# Side-chain substitutions in a minibinder for a DUF985 protein

The starting design is a 63-residue minibinder with two main helices and an N-terminal loop, and the prediction finds no settled way for it to sit on its target, a DUF985 domain-containing protein from Gammaproteobacteria. All structures and binding outcomes described here are computed predictions, not measurements.

Target sequence: MNKQQLIEKLSLEPHIEGGYFARTYRSELKTGISSDAKPRCLLSSIFYMLTDDSPIGHLHKNKSDIIHYFHGGSPLSYFIIHPDGNLEMKVLGSDLDKGQQLQLIVRGGCWKATELETGEFGLISEAVSPGFEYEDMELAEQRTIKNQFPHLWGRISKYVR

Starting binder sequence: NEKDDPNYIRGVSVEEYREWAKKQYFANGGEESDPEELEKEFEKRFEKYVEKYRKRREELAKQ

A model of the two together, with the target as the first chain:
């Protein structure tokens, strides 16, 4: 199955960060919060796909923890900046002998970018808890990243939109 | 420069970001939600979000 068939069959649409996505689930259960904060959906999920015509999921930060699951195609490279400025690099994919992971977690508060380095597409799911709200996501800006992580700028600038 | 333009947020126009955010917001609403009330609620929240984002960006520019 090629990228155009997947876009059609899974009803994928362009994502603002890059790549393609479709929402797959949003829980009707909510957090039991007694503070001023509104209750949050416990869980949501999407399909997400990088393609050769849109190979970069641009650097962004979410408040929620996100589990990423590999489904097929080519592996995806992850660039994860932790709050302390440490850059972690991982590969989501099926070749376990090469150290690829079928599943990985990006904790809330980390910056993350993804890249399809080779191949036509890489297809994954993302499970988000608490469930995704658009206010939680922050797309990186050059000024923000240069100020916070000047030591990484040369390595990650291509992933900043 | 687009990154300094108040009509741009995070490398995209405010209008492009609004359209994307509205789709996410409506997808979170129940099927029985009144569309007009949902849109009014979204617009109020989105304006607050844009205001907070611009204020944060100004604070970061001082560092």
């Amino acid at each position: 199955m090629n990228k155009q068939q997947l876009i059609e069959k899974l009803s994928l649409e362009p994502h603002i960060e890059g790549g393609y996505f479709a929402r797959t689930y949003r829980s009707e259960l909510k957090t039991g919060i007694s503070s001023d904060a509104k209750p949050r959906c416990l869980l949501s999920s999407i399909f997400y796909m990088l393609t050769d015509d849109s190979p970069i999921g641009h650097l962004h930060k979410n408040k929620s923890d996100i589990i990423h699951y590999f489904h097929g195609g080519s592996p995806l490279s992850y660039f994860i900046i932790h709050p302390d400025g440490n850059l972690e690099m991982k590969v989501l994919g099926s070749d376990l002998d090469k150290g690829q992971q079928l599943q990985l977690i990006v904790r809330g508060g980390c910056w993350k970018a993804t890249e399809l380095e080779t191949g036509e597409f890489g297809l994954i799911s993302e499970a988000v808890s608490p469930g995704f709200e658009y206010e939680d996501m922050e797309l990186a800006e050059q000024r923000t990243i240069k100020n916070q992580f000047p030591h990484l700028w040369g390595r990650i600038s291509k992933y900043v939109r | 420069n687009e990154k300094d333009d108040p009509n741009y947020i995070r490398g995209v126009s405010v209008e492009e970001y609004r359209e994307w955010a509205k789709k996410q917001y409506f997808a979170n609403g129940g099927e029985e939600s009144d569309p007009e009330e949902l849109e009014k609620e979204f617009e109020k929240r989105f304006e607050k979000y844009v205001e907070k984002y611009r204020k944060r960006r100004e604070e970061l520019a001082k560092q």

Each design makes one substitution in the baseline, the best binder so far, and is compared with it.

## W20L

Replacing tryptophan with leucine in the binder's first helix is predicted to diminish binding. Neither version is placed reliably, so contacts cannot explain the result, though the smaller nonpolar surface may matter. W20 stays.

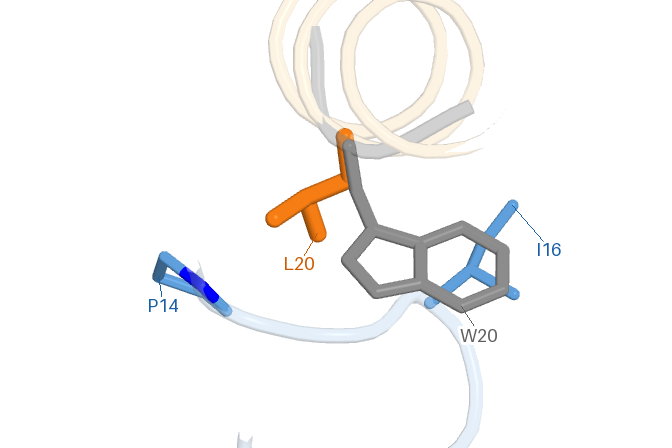
W20L near target P14 and I16, with the old binder laid onto the new pose, the old side chain gray, the new one orange and target residues blue. Each close-up shows one of several predicted models, with close polar atoms joined by dashes; some don't hold up in repeat predictions, and the text doesn't count them.

## R45M

R45M, in the second helix, comes out behind in the prediction. Methionine keeps a long, flexible chain but lacks arginine's charge. With both poses uncertain, no particular interaction can be blamed, and R45 is retained.

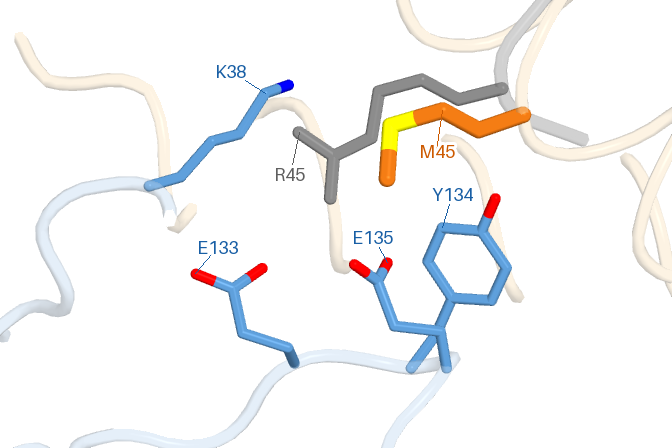
R45M beside target K38, E133, Y134 and E135.

## K3E

Reversing the charge at position 3, in the N-terminal loop, is predicted to boost binding. The binder now takes a defined pose. Its E3 lies against target E141, Q142 and R143, hydrogen-bonds to the backbone of Q142 and R143, and forms a salt bridge with R143.

A carboxylate suits the exposed backbone amides at the start of a helix, and lysine would probably be repelled by target R143. These advantages appear to outweigh the nearby negative charge of target E141. K3E joins the baseline.

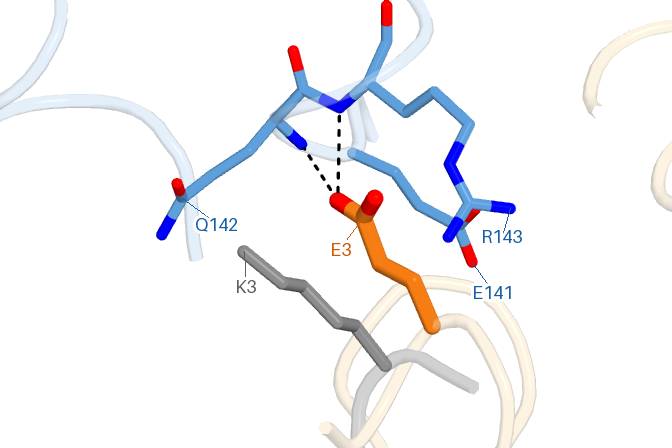
K3E with target E141, Q142 and R143.

## W20M

Methionine at position 20 is predicted to be highly damaging. In the baseline, binder W20 rests against target H15, I16, F132, Y134 and M137; with M20, the binder has no dependable placement. Since leucine also falls short, this largely nonpolar patch seems to need the broad indole ring, which is kept.

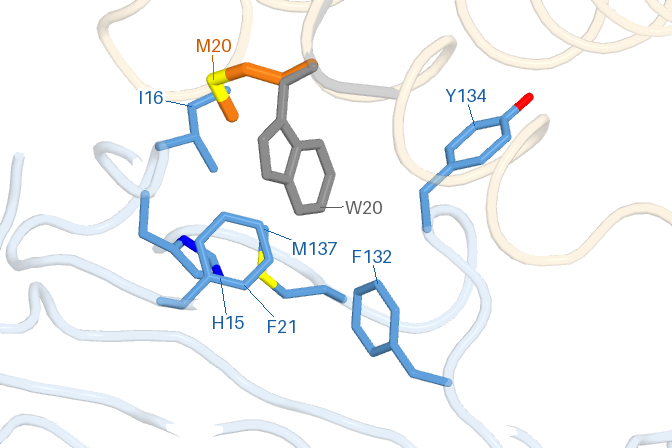
W20M laid onto the earlier design's pose, among target H15, I16, F21, F132, Y134 and M137.

## Y17L

In the first helix, Y17L is expected to enhance affinity. Tyrosine contacts target I16, whereas leucine meets target L139. Elsewhere, binder E41 gains a salt bridge with target K38, and binder W20 loses contact with target H15. Binder Y53 settles against target E138 and trades its hydrogen bond to E141 for one to the L139 backbone.

The smaller side chain may let both helices seat more favorably. The baseline becomes K3E+Y17L.

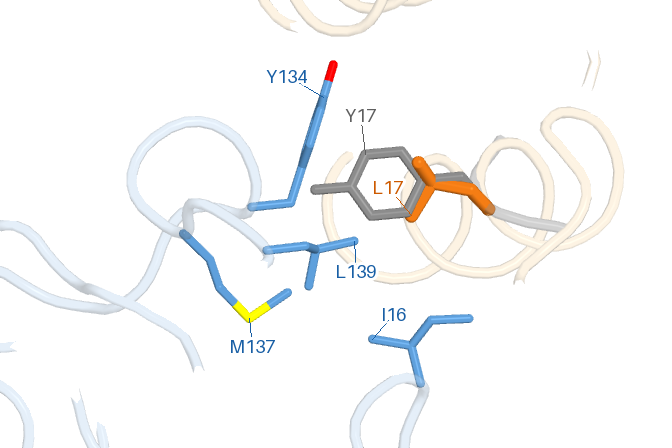
Y17L with target I16, Y134, M137 and L139.

## F46M

The design carrying F46M in the second helix comes out behind in the prediction. The backbone hydrogen bond to target Y134 persists, and binder W20 and Q24 even gain contacts with target H15 and F21, respectively. The contacts therefore do not explain the decline. F46 stays, its rigid ring perhaps helping to support the helices.

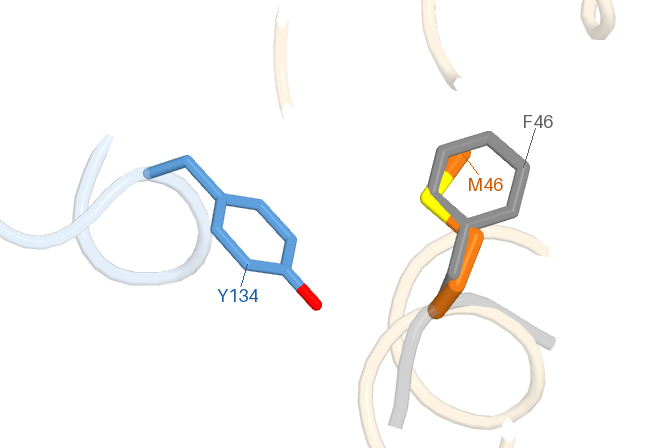
F46M next to target Y134.

## R45A

Trimming binder R45 to alanine is expected to reduce affinity sharply. Although close to the positive target K38, the arginine forms salt bridges with target E133 and E135 and lies against E135. Alanine can supply neither reach nor charge, which may be why the pose becomes uncertain. The baseline is unchanged.

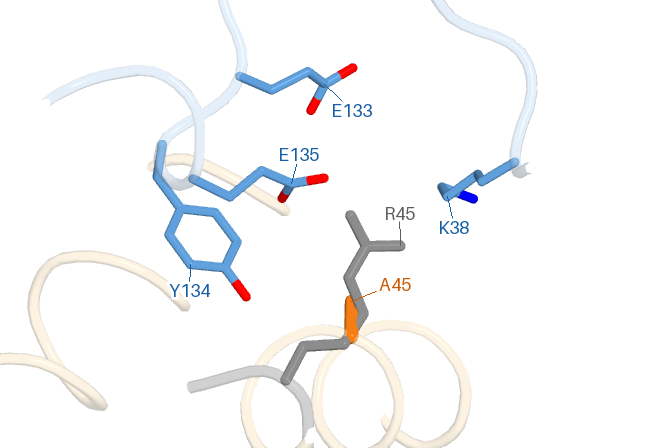
R45A with target K38, E133, Y134 and E135.

## F46Y

Adding a hydroxyl to binder F46 is predicted to be very harmful. The binder is no longer placed reliably, although tyrosine could make the same backbone hydrogen bond to target Y134. Taken with F46M, this suggests a snug nonpolar space shaped for phenylalanine, and F46 is kept.

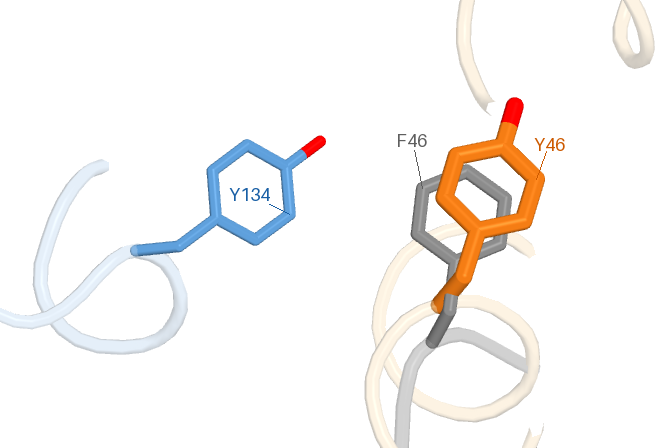
F46Y alongside target Y134.

## F42I

F42I, a turn earlier in the second helix, falls far behind in the prediction. Binder F42 leans on target Y134, while the isoleucine variant finds no settled pose. A shorter, β-branched side chain probably cannot reproduce the contact between aromatic rings. F42 remains.

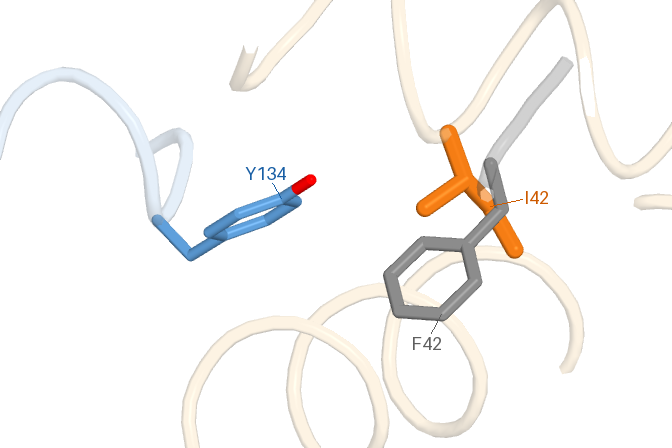
F42I laid onto the earlier design's pose, near target Y134.

## Y53P

Proline at position 53 is predicted to diminish binding greatly. Binder Y53 lies across target E138, L139 and E141 and hydrogen-bonds to the L139 backbone; with P53, the docking is uncertain. Proline removes the ring and hydroxyl and probably also distorts the second helix, effects this design cannot separate. Y53 stays.

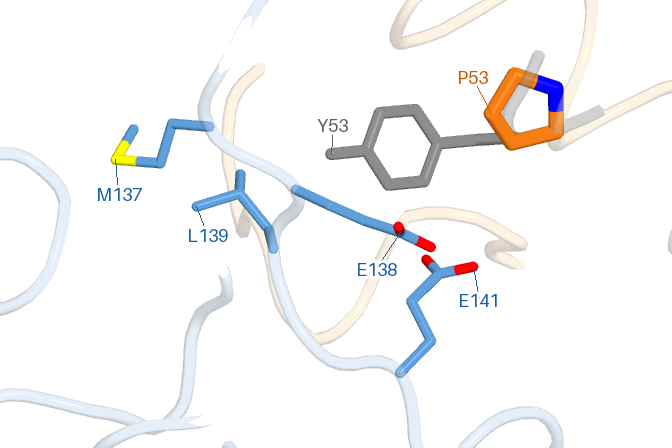
Y53P laid onto the earlier design's pose, with target M137, E138, L139 and E141.

## R45L

Leucine in place of binder R45 is predicted to be severely damaging. The salt bridges to target E133 and E135 vanish, and leucine only grazes target K38, Y134 and E135. A new hydrogen bond from binder N28 to target E133 does not compensate. Methionine, alanine and leucine all trail arginine, suggesting that this acidic patch wants a positive charge. R45 is retained.

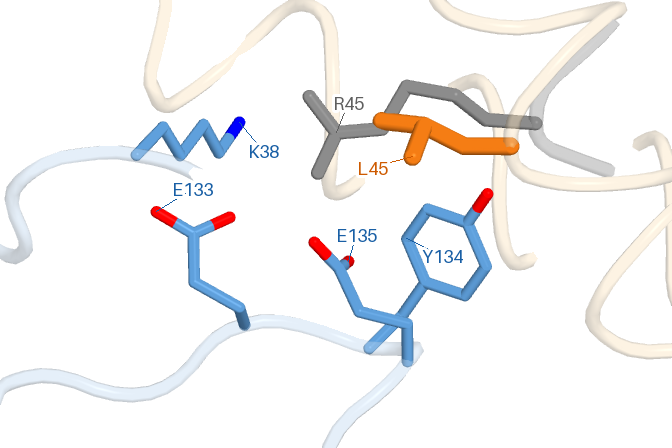
R45L near target K38, E133, Y134 and E135.

## L17A

Shortening binder L17 to alanine is expected to reduce affinity substantially. Leucine reaches target L139, but alanine merely brushes target I16. Binder R10, W20 and N28 lose contacts with target R161, Y134 and R26, respectively, while binder W20 and Q24 gain them with target H15 and F21.

Leucine, which stays, outperforms both a larger and a smaller residue, so the site seems to favor intermediate nonpolar bulk.

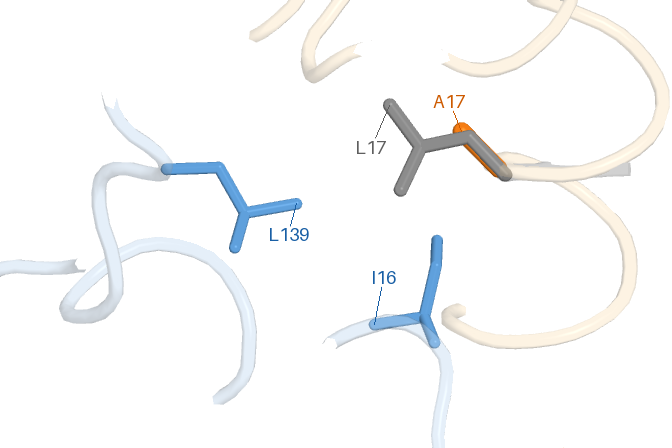
L17A with target I16 and L139.

## E3D

The conservative loop substitution E3D is predicted to be harmful. Aspartate keeps the hydrogen bonds to the backbone of target Q142 and R143 and remains near the like charge of E141. It loses the close packing and the R143 salt bridge, presumably because it is one methylene shorter. E3 is kept.

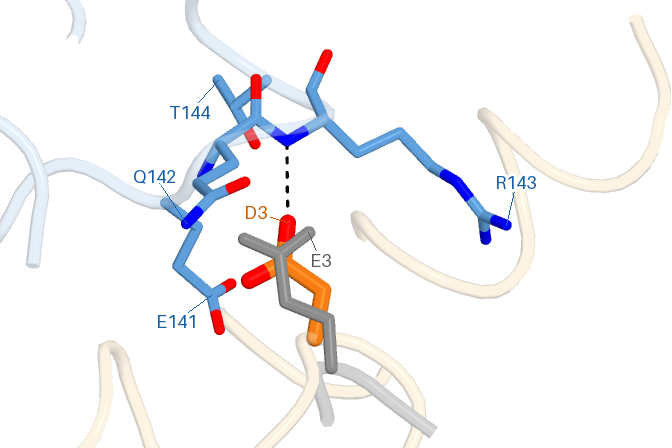
E3D beside target E141, Q142, R143 and T144.

## R10G

Removing the side chain of binder R10, in the N-terminal loop, is predicted to boost binding strongly. Arginine forms a salt bridge with target E17 and contacts target H58, L139, A140 and R161, but brings its charge close to that of R161. Glycine retains only the backbone hydrogen bond to target E141, while binder W20 regains target H15.

Relief of repulsion or crowding may be worth more than the lost contacts. The baseline becomes K3E+R10G+Y17L.

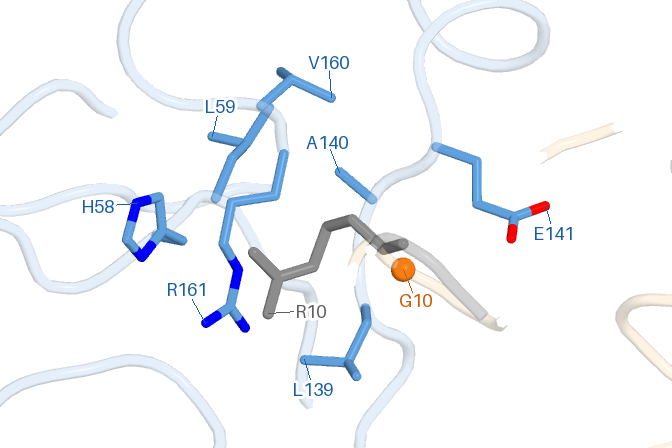
R10G among target H58, L59, L139, A140, E141, V160 and R161.

## G10A

Alanine at the same position is predicted to be tolerated, with little change either way. It preserves the backbone hydrogen bond to target E141, adds another to target R161 and touches target L139. The advantage over arginine thus seems to come from a small, neutral residue more than from glycine's flexibility. G10 remains in the baseline.

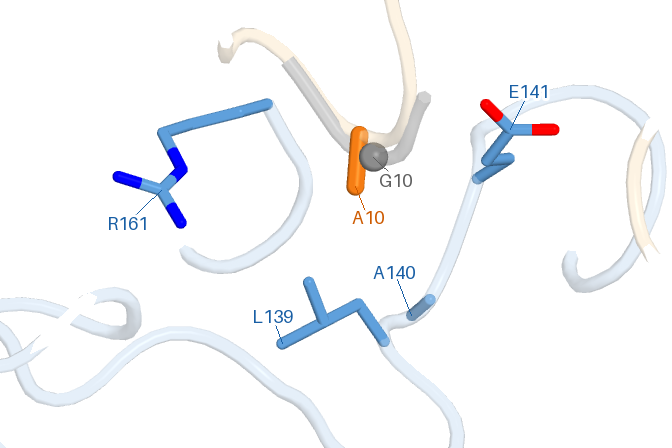
G10A with target L139, A140, E141 and R161.

## G29E

G29E, in the loop between the binder's helices, comes out about level in the prediction. Neither residue makes a lasting contact with the target, which probably explains the indifference to added charge. The substitution is not carried forward.

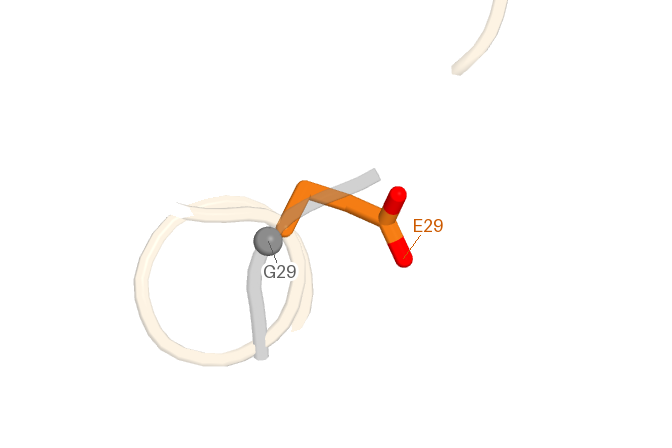
G29E, with no target residue close enough to be drawn.

## N28D

At the end of the first helix, N28D is predicted to be harmless but no improvement. Asparagine hydrogen-bonds to target R23 and the F132 backbone. Aspartate instead forms salt bridges with target R23 and R26, and both residues rest against R26. The exchange appears roughly even, and N28 stays.

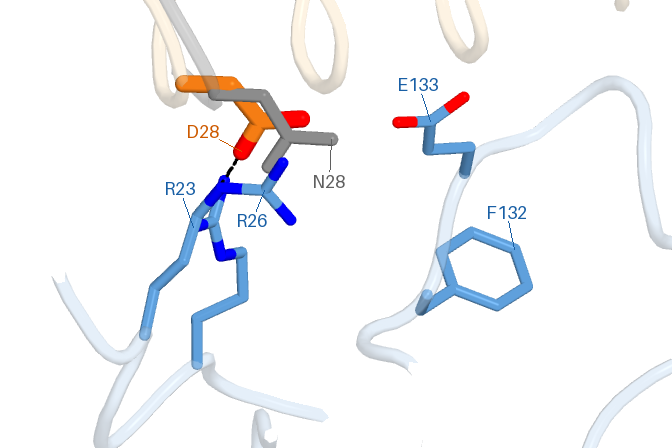
N28D near target R23, R26, F132 and E133.

## What this target wants from a binder

The best design is K3E+R10G+Y17L, which comes out far ahead of the start in the prediction and has a confidently modelled interface.

Final binder sequence: NEEDDPNYIGGVSVEELREWAKKQYFANGGEESDPEELEKEFEKRFEKYVEKYRKRREELAKQ

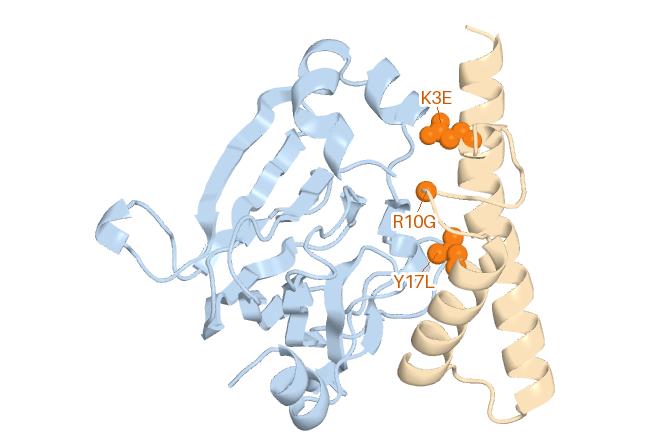
The whole final complex, with the target pale blue, the binder pale orange and side chains that differ from the start as orange spheres.

The predictions favor an aromatic center around target Y134. Binder W20 covers the patch that also includes target I16, F132 and M137, while binder F42 and F46 meet Y134 from the second helix. Binder Y25 and Y49 touch it too, but are untested. Binder position 17, beside target I16 in the final complex, does best with a medium-sized nonpolar side chain such as leucine.

Around this center, the predictions favor polar groups with the reach to meet their partners: binder E3 at target Q142 and R143, binder R45 at target E135, and binder Y53 at the backbone of target L139. Binder position 10 prefers a small, neutral residue, position 28 accepts asparagine or aspartate, and position 29 accepts glycine or glutamate.

They disfavor aliphatic replacements for the binder's central aromatics, a hydroxyl on F46, alanine or tyrosine at 17, proline at 53, nonpolar residues at 45, and long, positively charged side chains at 3 and 10, where the target presents arginines of its own.